Engineer: The target is a transcriptional regulator, the AbiEi antitoxin N-terminal domain-containing protein, and the binder is a 66-residue minibinder.

Target sequence: MATKIQQILESHPNSSLFFGNWLTKQGLNSKEQHSYMKRGWLTRISKGVYALKGKSPTLLQTVAAYNSQLGKQCIVGAYTALELRGYSHYLSLGKPKAYLFTDKENKLPLWIVQGKWDMAVKYMTTSFLGTDLKAVEPMVVESNSLLVSSPERAFLECLHLPDAASSLLDMYYIMESLTTLRPKLVQSLLESCTSQKVKRLFVYMAEKAAHPWFKALKLDSVTFGTSRYMIVPTGKYIAKYNMTIPKELAEYE

Starting binder: SEKARRMKRLKEFIERQFKIYKRIKSPSTKAFFLKRVLKFLKKAGEDPEFAEYVKEVEKLVEEMLQ

This is the structural model for those sequences.
């Protein structure tokens, strides 16, 4: 005769992490959750959060459970999304980085952001592309359903990162490989984008790469602002975009 | 293996840096770029797994700066 916890595990064979509120909805009340923890079926990893005995959930397993069990929309984006979609990029010498995004009203809990994971968490709250899931697509990664930015969205997210200025030439190399971006989707993202810096850098790089999809854009409907941007303190001034960029990017043929 | 995968990614990154280097116009900007690659290599060489490969690449980059 299967116990309540055994029935839940059999129904969710790929799950290694469970939220207490979700377990309650599955018929396992808080007293029962505590009892199973005491009996060694579950290990408490944070208030109201359990791991299956003997399992150490990965970061992406945790994000997938957070979205599916709590009805949340944490996005896997930027360089992580590009890599999952096959765009080669070496981001670091240490732990692989996981770039995670939410809006400000639905922040990731601190136990996820500050936890010890198999990946280094790079978390940003932002609505610079709006609050909808435009250009975010479900993707199954190692049996986990994740919300993953499209290449169009992911590249804009990379340009929005705090340390973007130190990686611009590598990002341009990635832009050259983005030969099949969808111009209507790019257009919609640029029209929604609130960062003038990100928009100017994107359009500069896309124009430099001379992709066919770039020619389909209607840039007169996109605002770029009037302020001068010093992306780097010393570099090459690009008058067309009123910005100063690294010399190695400006001189890259 | 995990070790082989990490080494492959490092080699691919280094190959990309040399491809970028070849496409930079001016010699002074090329030299600046190579100095940044050398700084990366010195940091990468702190990992014993990479040390032998990094030492070989460092010698090549230092010769290119000469």
């Amino acid at each position: 005769m299967a116990t309540k916890i055994q029935q839940i595990l059999e129904s969710h064979p790929n799950s290694s992490l469970f939220f207490g509120n979700w377990l309650t909805k599955q018929g396992l009340n808080s007293k029962e959750q505590h009892s199973y923890m005491k009996r060694g079926w579950l290990t408490r990893i944070s208030k109201g959060v359990y791991a299956l005995k003997g399992k150490s959930p990965t970061l992406l397993q945790t994000v997938a459970a957070y979205n599916s069990q709590l009805g949340k929309q944490c996005i896997v984006g930027a360089y992580t999304a590009l890599e999952l979609r096959g765009y080669s990029h070496y981001l670091s010498l240490g732990k692989p980085k996981a770039y995670l995004f939410t809006d400000k009203e639905n922040k990731l809990p601190l136990w996820i952001v500050q936890g010890k994971w198999d990946m280094a968490v790079k978390y940003m709250t932002t609505s610079f592309l709006g609050t909808d899931l435009k250009a975010v697509e479900p993707m199954v990664v190692e049996s986990n359903s994740l919300l993953v930015s499209s290449p169009e969205r992911a590249f804009l997210e990379c340009l929005h990162l705090p340390d973007a200025a130190s990686s611009l030439l590598d990002m341009y190399y990635i832009m050259e490989s983005l030969t099949t971006l969808r111009p209507k989707l790019v257009q919609s993202l640029l029209e929604s984008c609130t960062s003038q810096k990100v928009k100017r850098l994107f359009v500069y790089m896309a124009e430099k790469a001379a992709h066919p999809w770039f020619k389909a854009l209607k840039l007169d409907s996109v605002t770029f602002g009037t302020s001068r941007y010093m992306i780097v303190p010393t570099g090459k001034y690009i008058a067309k975009y009123n910005m100063t960029i690294p010399k190695e990017l400006a001189e890259y043929e | 293996s995990e070790k082989a995968r990490r080494m492959k990614r490092l080699k691919e990154f280094i190959e990309r840096q040399f491809k970028i280097y070849k496409r930079i116009k001016s010699p002074s900007t090329k030299a600046f770029f190579l100095k940044r690659v050398l700084k990366f290599l010195k940091k990468a060489g702190e990992d014993p797994e990479f040390a032998e490969y990094v030492k070989e690449v460092e010698k090549l980059v230092e010769e290119m700066l000469q």

How does it sit?

Analyst: Every structure and binding effect here comes from computation, not experiment. On the binder's first helix, Arg9 and Arg16 form salt bridges with the target's Glu83 and Asp170, Ile20 rests against a hydrophobic patch, and Arg23 holds the target's C-terminal end. The following loop and second helix meet the target's Glu248 and Glu251, while Phe40 and Ala44 reach its Leu93. Residues numbered above 66 are always the target's.

Engineer: Binder Ile20 lies against Leu169, Tyr173 and Tyr252. Would isoleucine 20 to methionine tighten or loosen the predicted grip?

Analyst: Tighten it greatly, the prediction says, making this the best design so far. Met20 keeps those partners and adds Asp170. Elsewhere, Phe40 gains Leu91 and Phe13 loses Tyr90. The longer, unbranched side chain probably fits the patch more closely.

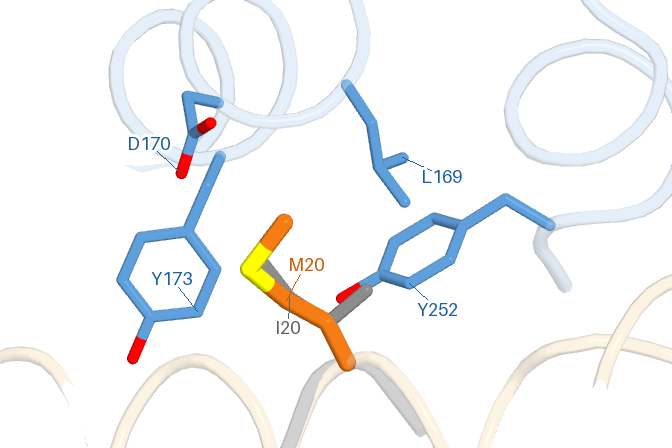
Isoleucine 20 to methionine beside Leu169, Asp170, Tyr173 and Tyr252, with the old side chain gray, the new one orange and target residues blue. Each close-up shows one of several predicted models, with close polar atoms joined by dashes; the text follows the consensus of the predictions, so the two can differ.

Engineer: Phe50, on the third helix, has no steady target contact. Is complex formation predicted to be favoured or disfavoured by phenylalanine 50 to tyrosine?

Analyst: Neither; predicted binding is about the same, so Phe50 stays. The tyrosine only grazes Leu93, probably too peripheral to matter, and binder Arg6 loses its hydrogen bond to the Leu93 backbone.

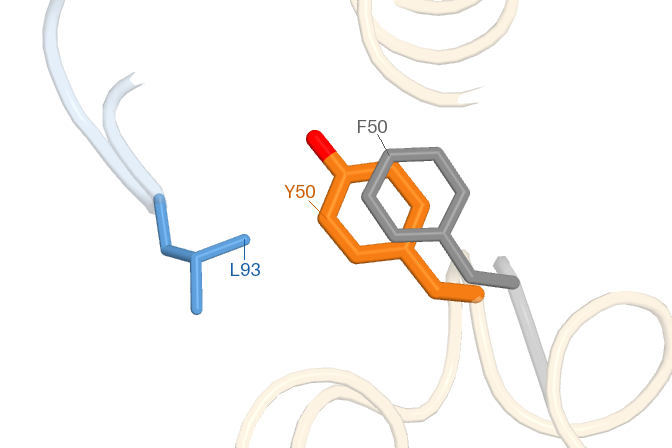
Phenylalanine 50 to tyrosine, with target Leu93.

Engineer: What is the expected effect of glutamate 12 to arginine, lysine 19 to glutamate and phenylalanine 32 to tryptophan? The originals only brush His89, Tyr173 and Glu248, respectively.

Analyst: They are expected to diminish binding sharply, and no reliable placement emerges. Such light contacts don't explain that, though the two charge reversals might disturb the binder's own helix.

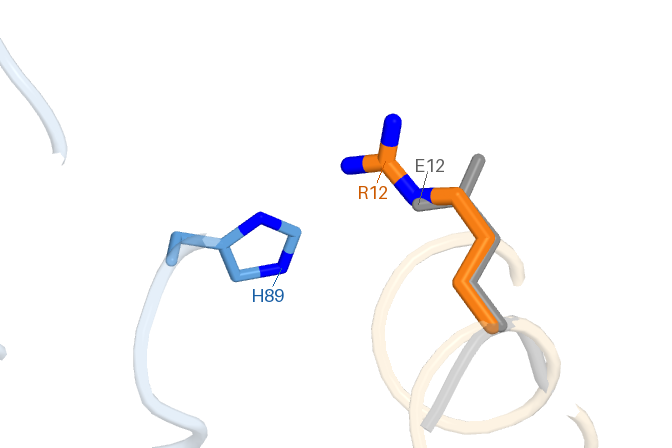
Glutamate 12 to arginine near His89, with the mutant overlaid on the earlier pose.

Engineer: The next mutant has glutamine 17 to leucine, methionine 20 to arginine, arginine 23 to lysine and threonine 29 to alanine. Gln17 hydrogen-bonds to Asp170, Met20 fills its patch, Arg23 holds Glu176, Tyr252 and Glu253, and Thr29 hydrogen-bonds to Glu251. Would dropping it mean missing a better predicted binder?

Analyst: No, drop it; predicted binding falls steeply, and its position is uncertain. Removing hydrogen-bonding groups while putting a charge into the hydrophobic patch could all contribute.

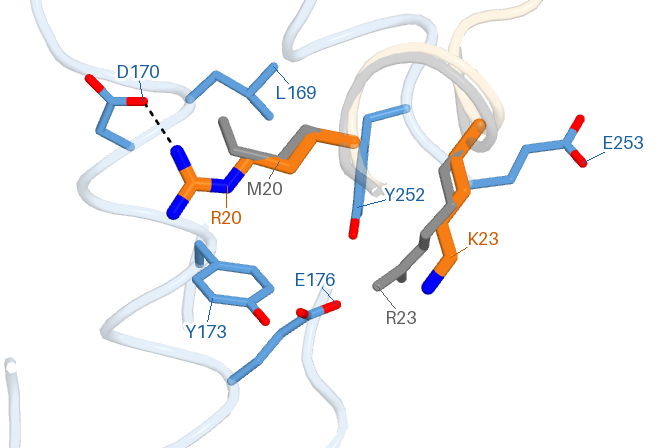
Methionine 20 to arginine and arginine 23 to lysine, with Leu169, Tyr173, Glu176, Tyr252 and Glu253.

Engineer: Is the binder predicted to bind better or worse after phenylalanine 13 to tyrosine, methionine 20 to arginine, phenylalanine 33 to glutamate and phenylalanine 40 to leucine? Phe13 touches Leu91, Met20 and Phe33 share Leu169, and Phe40 spans Leu91 and Leu93.

Analyst: Much worse, as modelled, and the binder shifts. Arg20 keeps only Tyr173, Glu33 touches Leu169 and hydrogen-bonds to Tyr173, and Tyr13 and Leu40 rest on Leu91. New contacts form around the binder's loop, but the Gln17–Asp170 and Arg23–Glu176 links break. I suspect the two charges beside Leu169, though neither is isolated.

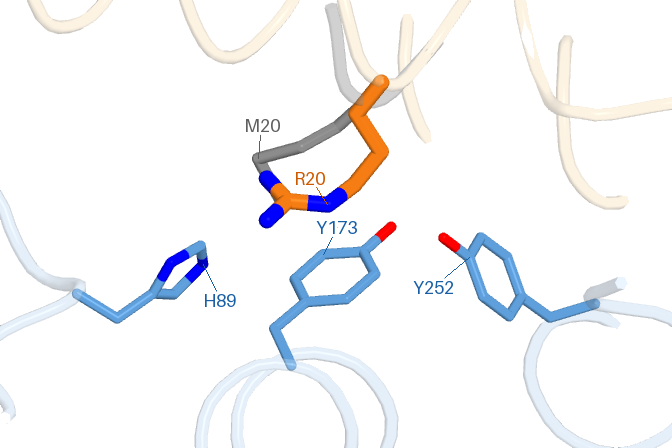
Methionine 20 to arginine with His89, Tyr173 and Tyr252, the old binder overlaid on the new pose.

Engineer: Is a mutant with glutamate 12 to aspartate, phenylalanine 13 to tyrosine, phenylalanine 32 to methionine and arginine 36 to glutamine worth pursuing? Glu12 and Phe32 sit at the fringe, Phe13 touches Leu91, and Arg36 pairs with Glu248.

Analyst: No, it is predicted to bind far worse, with no dependable docking. Glutamine cannot keep the salt bridge, and aspartate suits helices poorly; either might matter.

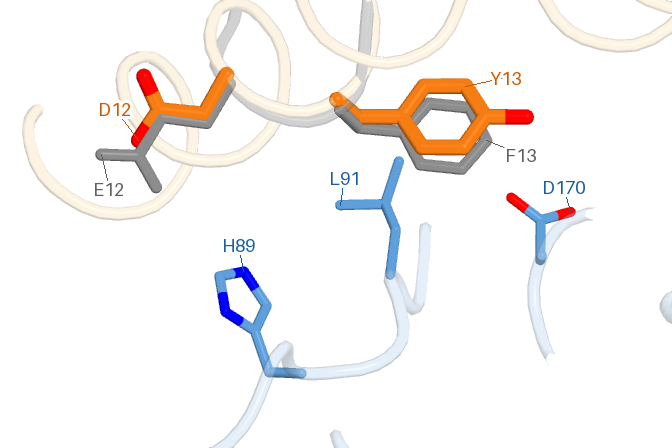
Phenylalanine 13 to tyrosine and glutamate 12 to aspartate near His89, Leu91 and Asp170, with the mutant overlaid on the earlier pose.

Engineer: Arg9 pairs with Glu83 and touches His89, Ile24 skims Leu169 and the target's tail, Phe33 meets Leu169, and Ala44 meets Leu93. What happens to the modelled grip with arginine 9 to valine, isoleucine 24 to threonine, phenylalanine 33 to tryptophan and alanine 44 to tyrosine?

Analyst: It loosens greatly in the prediction, and no clear arrangement is found. Valine cannot pair with Glu83, and the larger rings may crowd the interface.

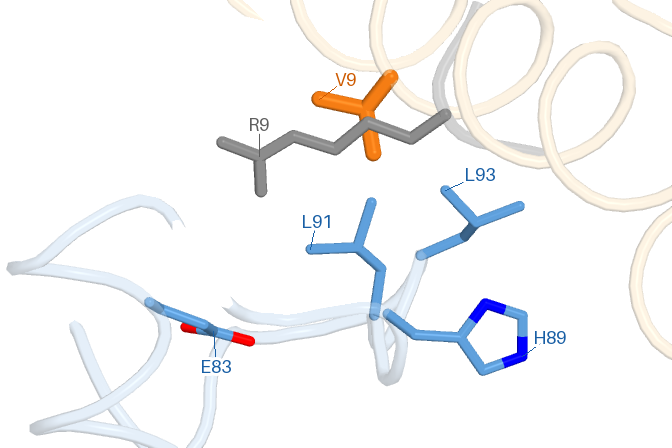
Arginine 9 to valine, with Glu83, His89, Leu91 and Leu93.

Engineer: Does alanine 44 to isoleucine alone, at that Leu93 contact, favour or disfavour the modelled complex?

Analyst: It is predicted to disfavour it, so Ala44 stays. Ile44 still touches Leu93, and a branched side chain may be too bulky there. Arg6 loses its hydrogen bond, but that also happens with Tyr50 at no apparent cost.

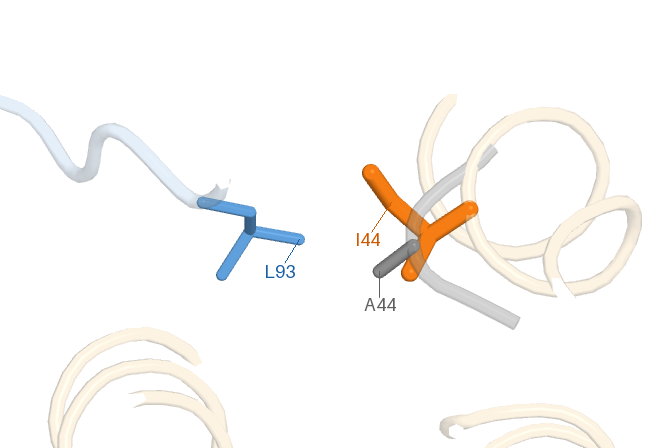
Alanine 44 to isoleucine, with Leu93.

Engineer: What should I expect from arginine 9 to lysine, arginine 23 to serine and phenylalanine 32 to lysine? The arginines pair with Glu83 and Glu176, while Phe32 brushes Glu248.

Analyst: Binding is expected to be much weaker, without a trustworthy pose. Serine is uncharged and too short to reproduce Arg23's network, which makes it a plausible culprit.

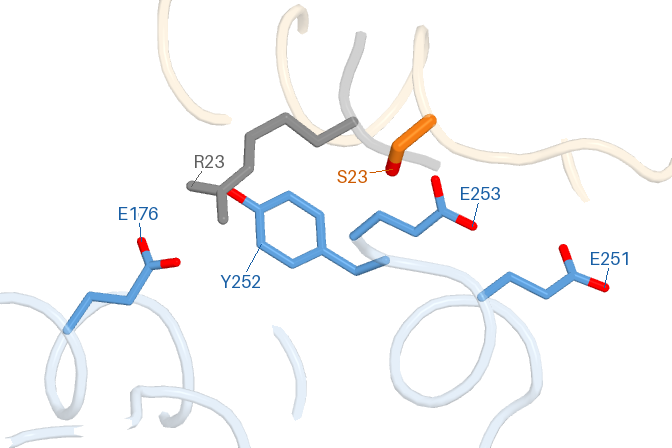
Arginine 23 to serine, with Glu176, Glu251, Tyr252 and Glu253.

Engineer: Arg6 bonds to the Leu93 backbone, Phe13 touches Leu91, Arg16 meets Asp170 and Tyr173, and Lys43 lies on Leu93. Would I miss a better predicted binder by dropping arginine 6 to methionine, phenylalanine 13 to valine, arginine 16 to phenylalanine and lysine 43 to phenylalanine?

Analyst: No, computed binding declines heavily and the placement is unreliable. Shedding three positive charges near an acidic surface, and the ring at 13, may be too much together.

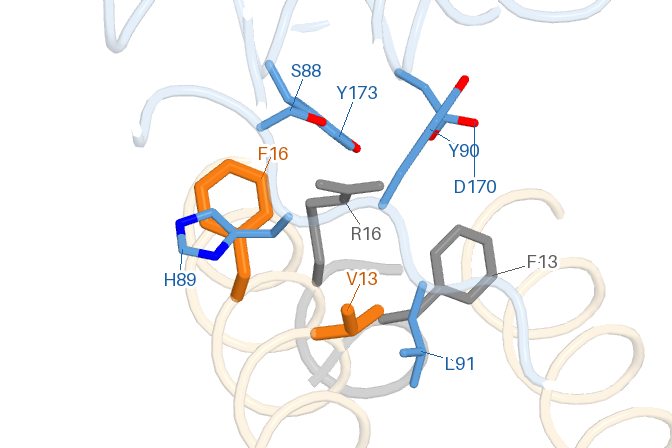
Arginine 16 to phenylalanine and phenylalanine 13 to valine, with His89, Leu91, Asp170 and Tyr173.

Engineer: Is computed binding better or worse after arginine 16 to glutamate, arginine 36 to methionine and alanine 44 to threonine? The originals meet Asp170, Glu248 and Leu93, respectively.

Analyst: Far worse, by prediction, with no settled pose. Glu16 could repel Asp170, Met36 cannot form a salt bridge, and Thr44 is branched like isoleucine. Their shares can't be separated.

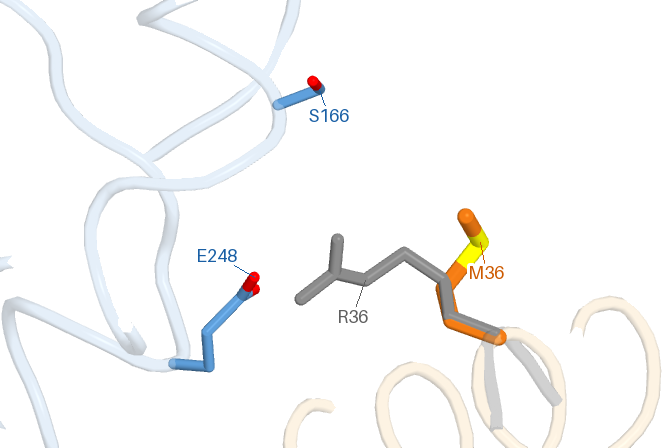
Arginine 36 to methionine near Ser166 and Glu248, with the mutant overlaid on the earlier pose.

Engineer: Is arginine 9 to lysine, phenylalanine 13 to tyrosine and arginine 36 to lysine worth pursuing? The arginines pair with Glu83 and Glu248, and Phe13 rests on Leu91.

Analyst: Yes, it is predicted to bind better, and all three changes join the best design so far. The lysines keep both salt bridges, although Lys9 gives up His89, and Tyr13 touches Tyr90 as well as Leu91. Preserving charge while extending packing may explain it. Lys9 and Tyr13 also appear in poor mutants, so a group's result says little about each member.

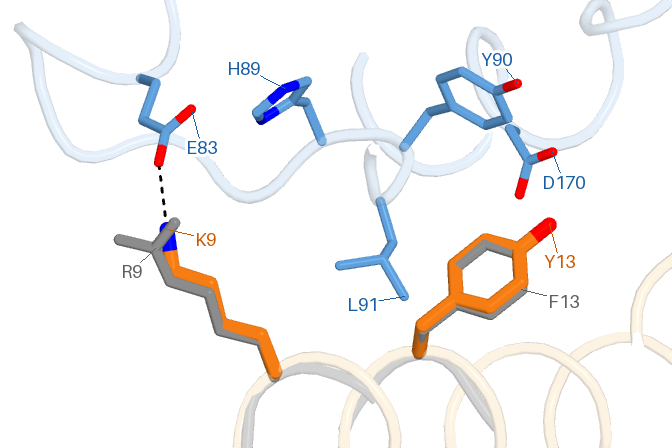
Phenylalanine 13 to tyrosine and arginine 9 to lysine, with Glu83, His89, Tyr90, Leu91 and Asp170.

Engineer: Phe33 touches Leu169, while Phe40, Lys43 and Ala44 gather around Leu93. Would phenylalanine 33 to leucine, phenylalanine 40 to aspartate, lysine 43 to leucine and alanine 44 to threonine tighten or loosen the predicted grip?

Analyst: Loosen it greatly, as computed, leaving the docking uncertain. Aspartate would put a charge against Leu91 and Leu93, a likely cost among several.

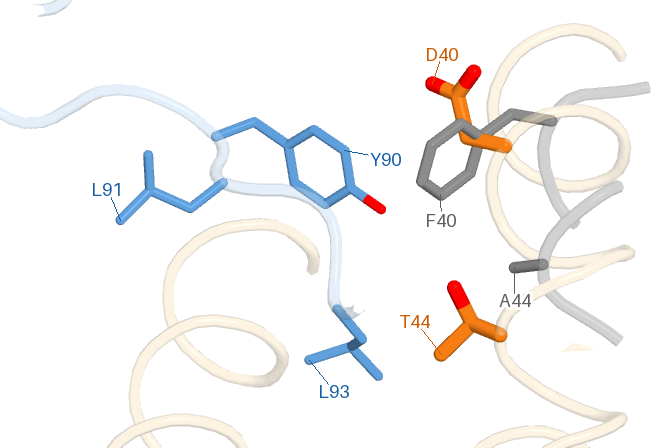
Phenylalanine 40 to aspartate and alanine 44 to threonine, with Tyr90, Leu91 and Leu93.

Engineer: Gln17 hydrogen-bonds to Asp170. Is complex formation expected to be favoured or disfavoured by glutamine 17 to glutamate?

Analyst: Disfavoured, in the prediction, so Gln17 stays. Glutamate has nearly the same shape but sets a negative charge beside Asp170, probably trading a hydrogen bond for repulsion. Arg6's bond also goes.

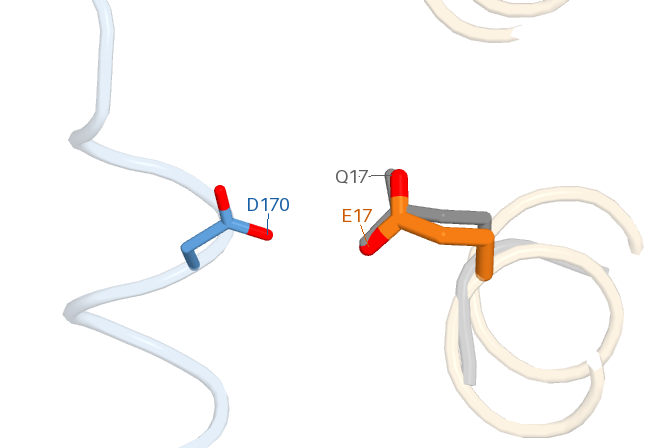
Glutamine 17 to glutamate, with Asp170.

Engineer: Phe50 now brushes Leu93. What is the expected effect of phenylalanine 50 to tyrosine in this background?

Analyst: Essentially none is expected, and it isn't kept. Tyr50 remains marginal to the interface. Arg6's bond and Tyr13's contact with Tyr90 disappear, suggesting neither is essential.

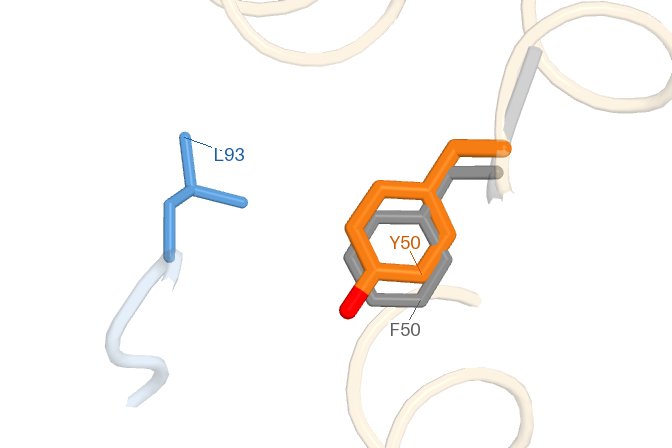
Phenylalanine 50 to tyrosine, beside Leu93.

Engineer: Tyr13 touches Tyr90 and Leu91, Arg23 holds Glu176 and the tail, and Lys36 pairs with Glu248. Would dropping tyrosine 13 to phenylalanine, arginine 23 to lysine and lysine 36 to histidine cost me a better predicted binder?

Analyst: No, modelled binding is far weaker. Phe13 keeps only Leu91, and His36 makes no lasting contact. Lys23 still touches Tyr252 and the Glu253 backbone but loses Glu176, and binder Ser26 lets go of Glu251. Arg16 regains a salt bridge with Asp170, apparently without compensating. Lysine probably cannot match arginine's reach and branching hydrogen bonds at 23.

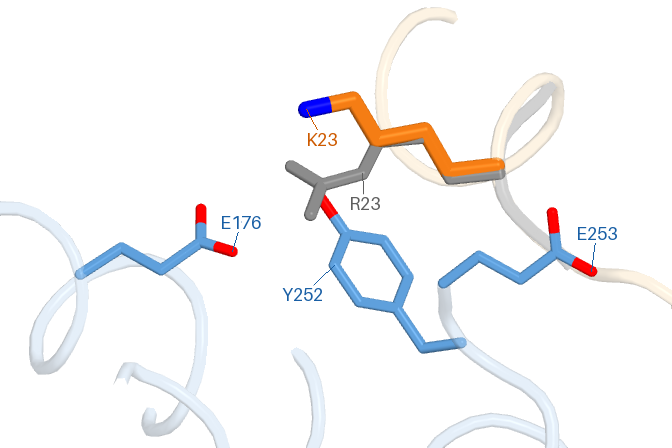
Arginine 23 to lysine, with Glu176, Tyr252 and Glu253.

Engineer: Is the binder predicted to bind better or worse after methionine 7 to leucine, arginine 16 to threonine, phenylalanine 40 to leucine and phenylalanine 50 to tyrosine? Met7 has no steady contact, Arg16 now bonds to the His89 backbone and touches Tyr173, Phe40 spans Leu91 and Leu93, and Phe50 brushes Leu93.

Analyst: Better, the prediction says, so all four are kept. Thr16 rests against His89 and Tyr173, Leu40 keeps Leu91, and Leu7 and Tyr50 add no real contact. Tyr13 now meets His89 and hydrogen-bonds to Asp170, while Met20 loses Asp170 and Arg6 its bond. The smaller residue at 16 may make room for the tyrosine, though no mutant isolates that.

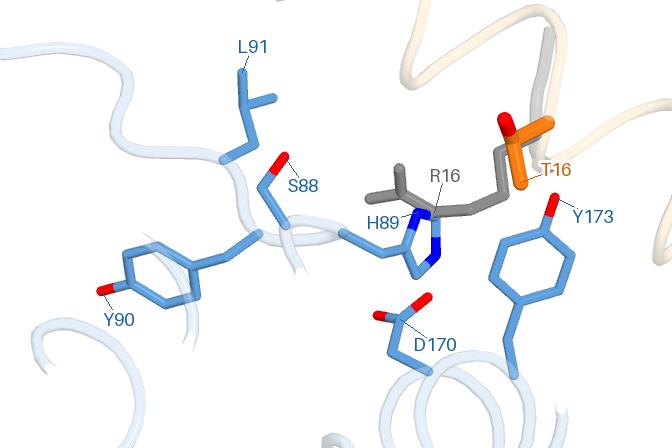
Arginine 16 to threonine, with His89, Tyr90, Leu91, Asp170 and Tyr173.

Engineer: Which design is best overall?

Analyst: That one, with a confidently modelled interface and much better predicted binding than the start. It carries Leu7, Lys9, Tyr13, Thr16, Met20, Lys36, Leu40 and Tyr50.

Final binder: SEKARRLKKLKEYIETQFKMYKRIKSPSTKAFFLKKVLKLLKKAGEDPEYAEYVKEVEKLVEEMLQ

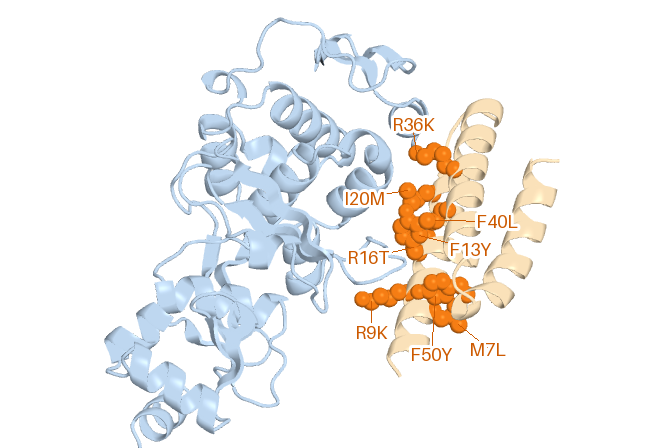
The final complex, with the target pale blue, the binder pale orange and side chains that differ from the start as orange spheres.

Engineer: What does this target want from a binder?

Analyst: The predictions favour hydrophobic packing bordered by partners for its acidic residues. The clearest gain is methionine at binder position 20, against Leu169, Tyr173 and Tyr252, with Phe33 alongside. They favour arginine at 23 for Glu176 and the tail, and positive charges at 9 and 36 for Glu83 and Glu248. Asp170 is served by neutral hydrogen-bond donors, Gln17 and Tyr13, with a small Thr16 nearby, and Glu251 by Ser26 and Thr29. Near Leu91 and Leu93, they favour a hydrophobic residue at 40 and alanine at 44.

Predictions for single changes argue against a negative charge at 17 and branched bulk at 44. Those for combined changes argue, less certainly, against putting charges at 20, 33 and 40, replacing Arg23, or removing the positive charge at 9 or 36.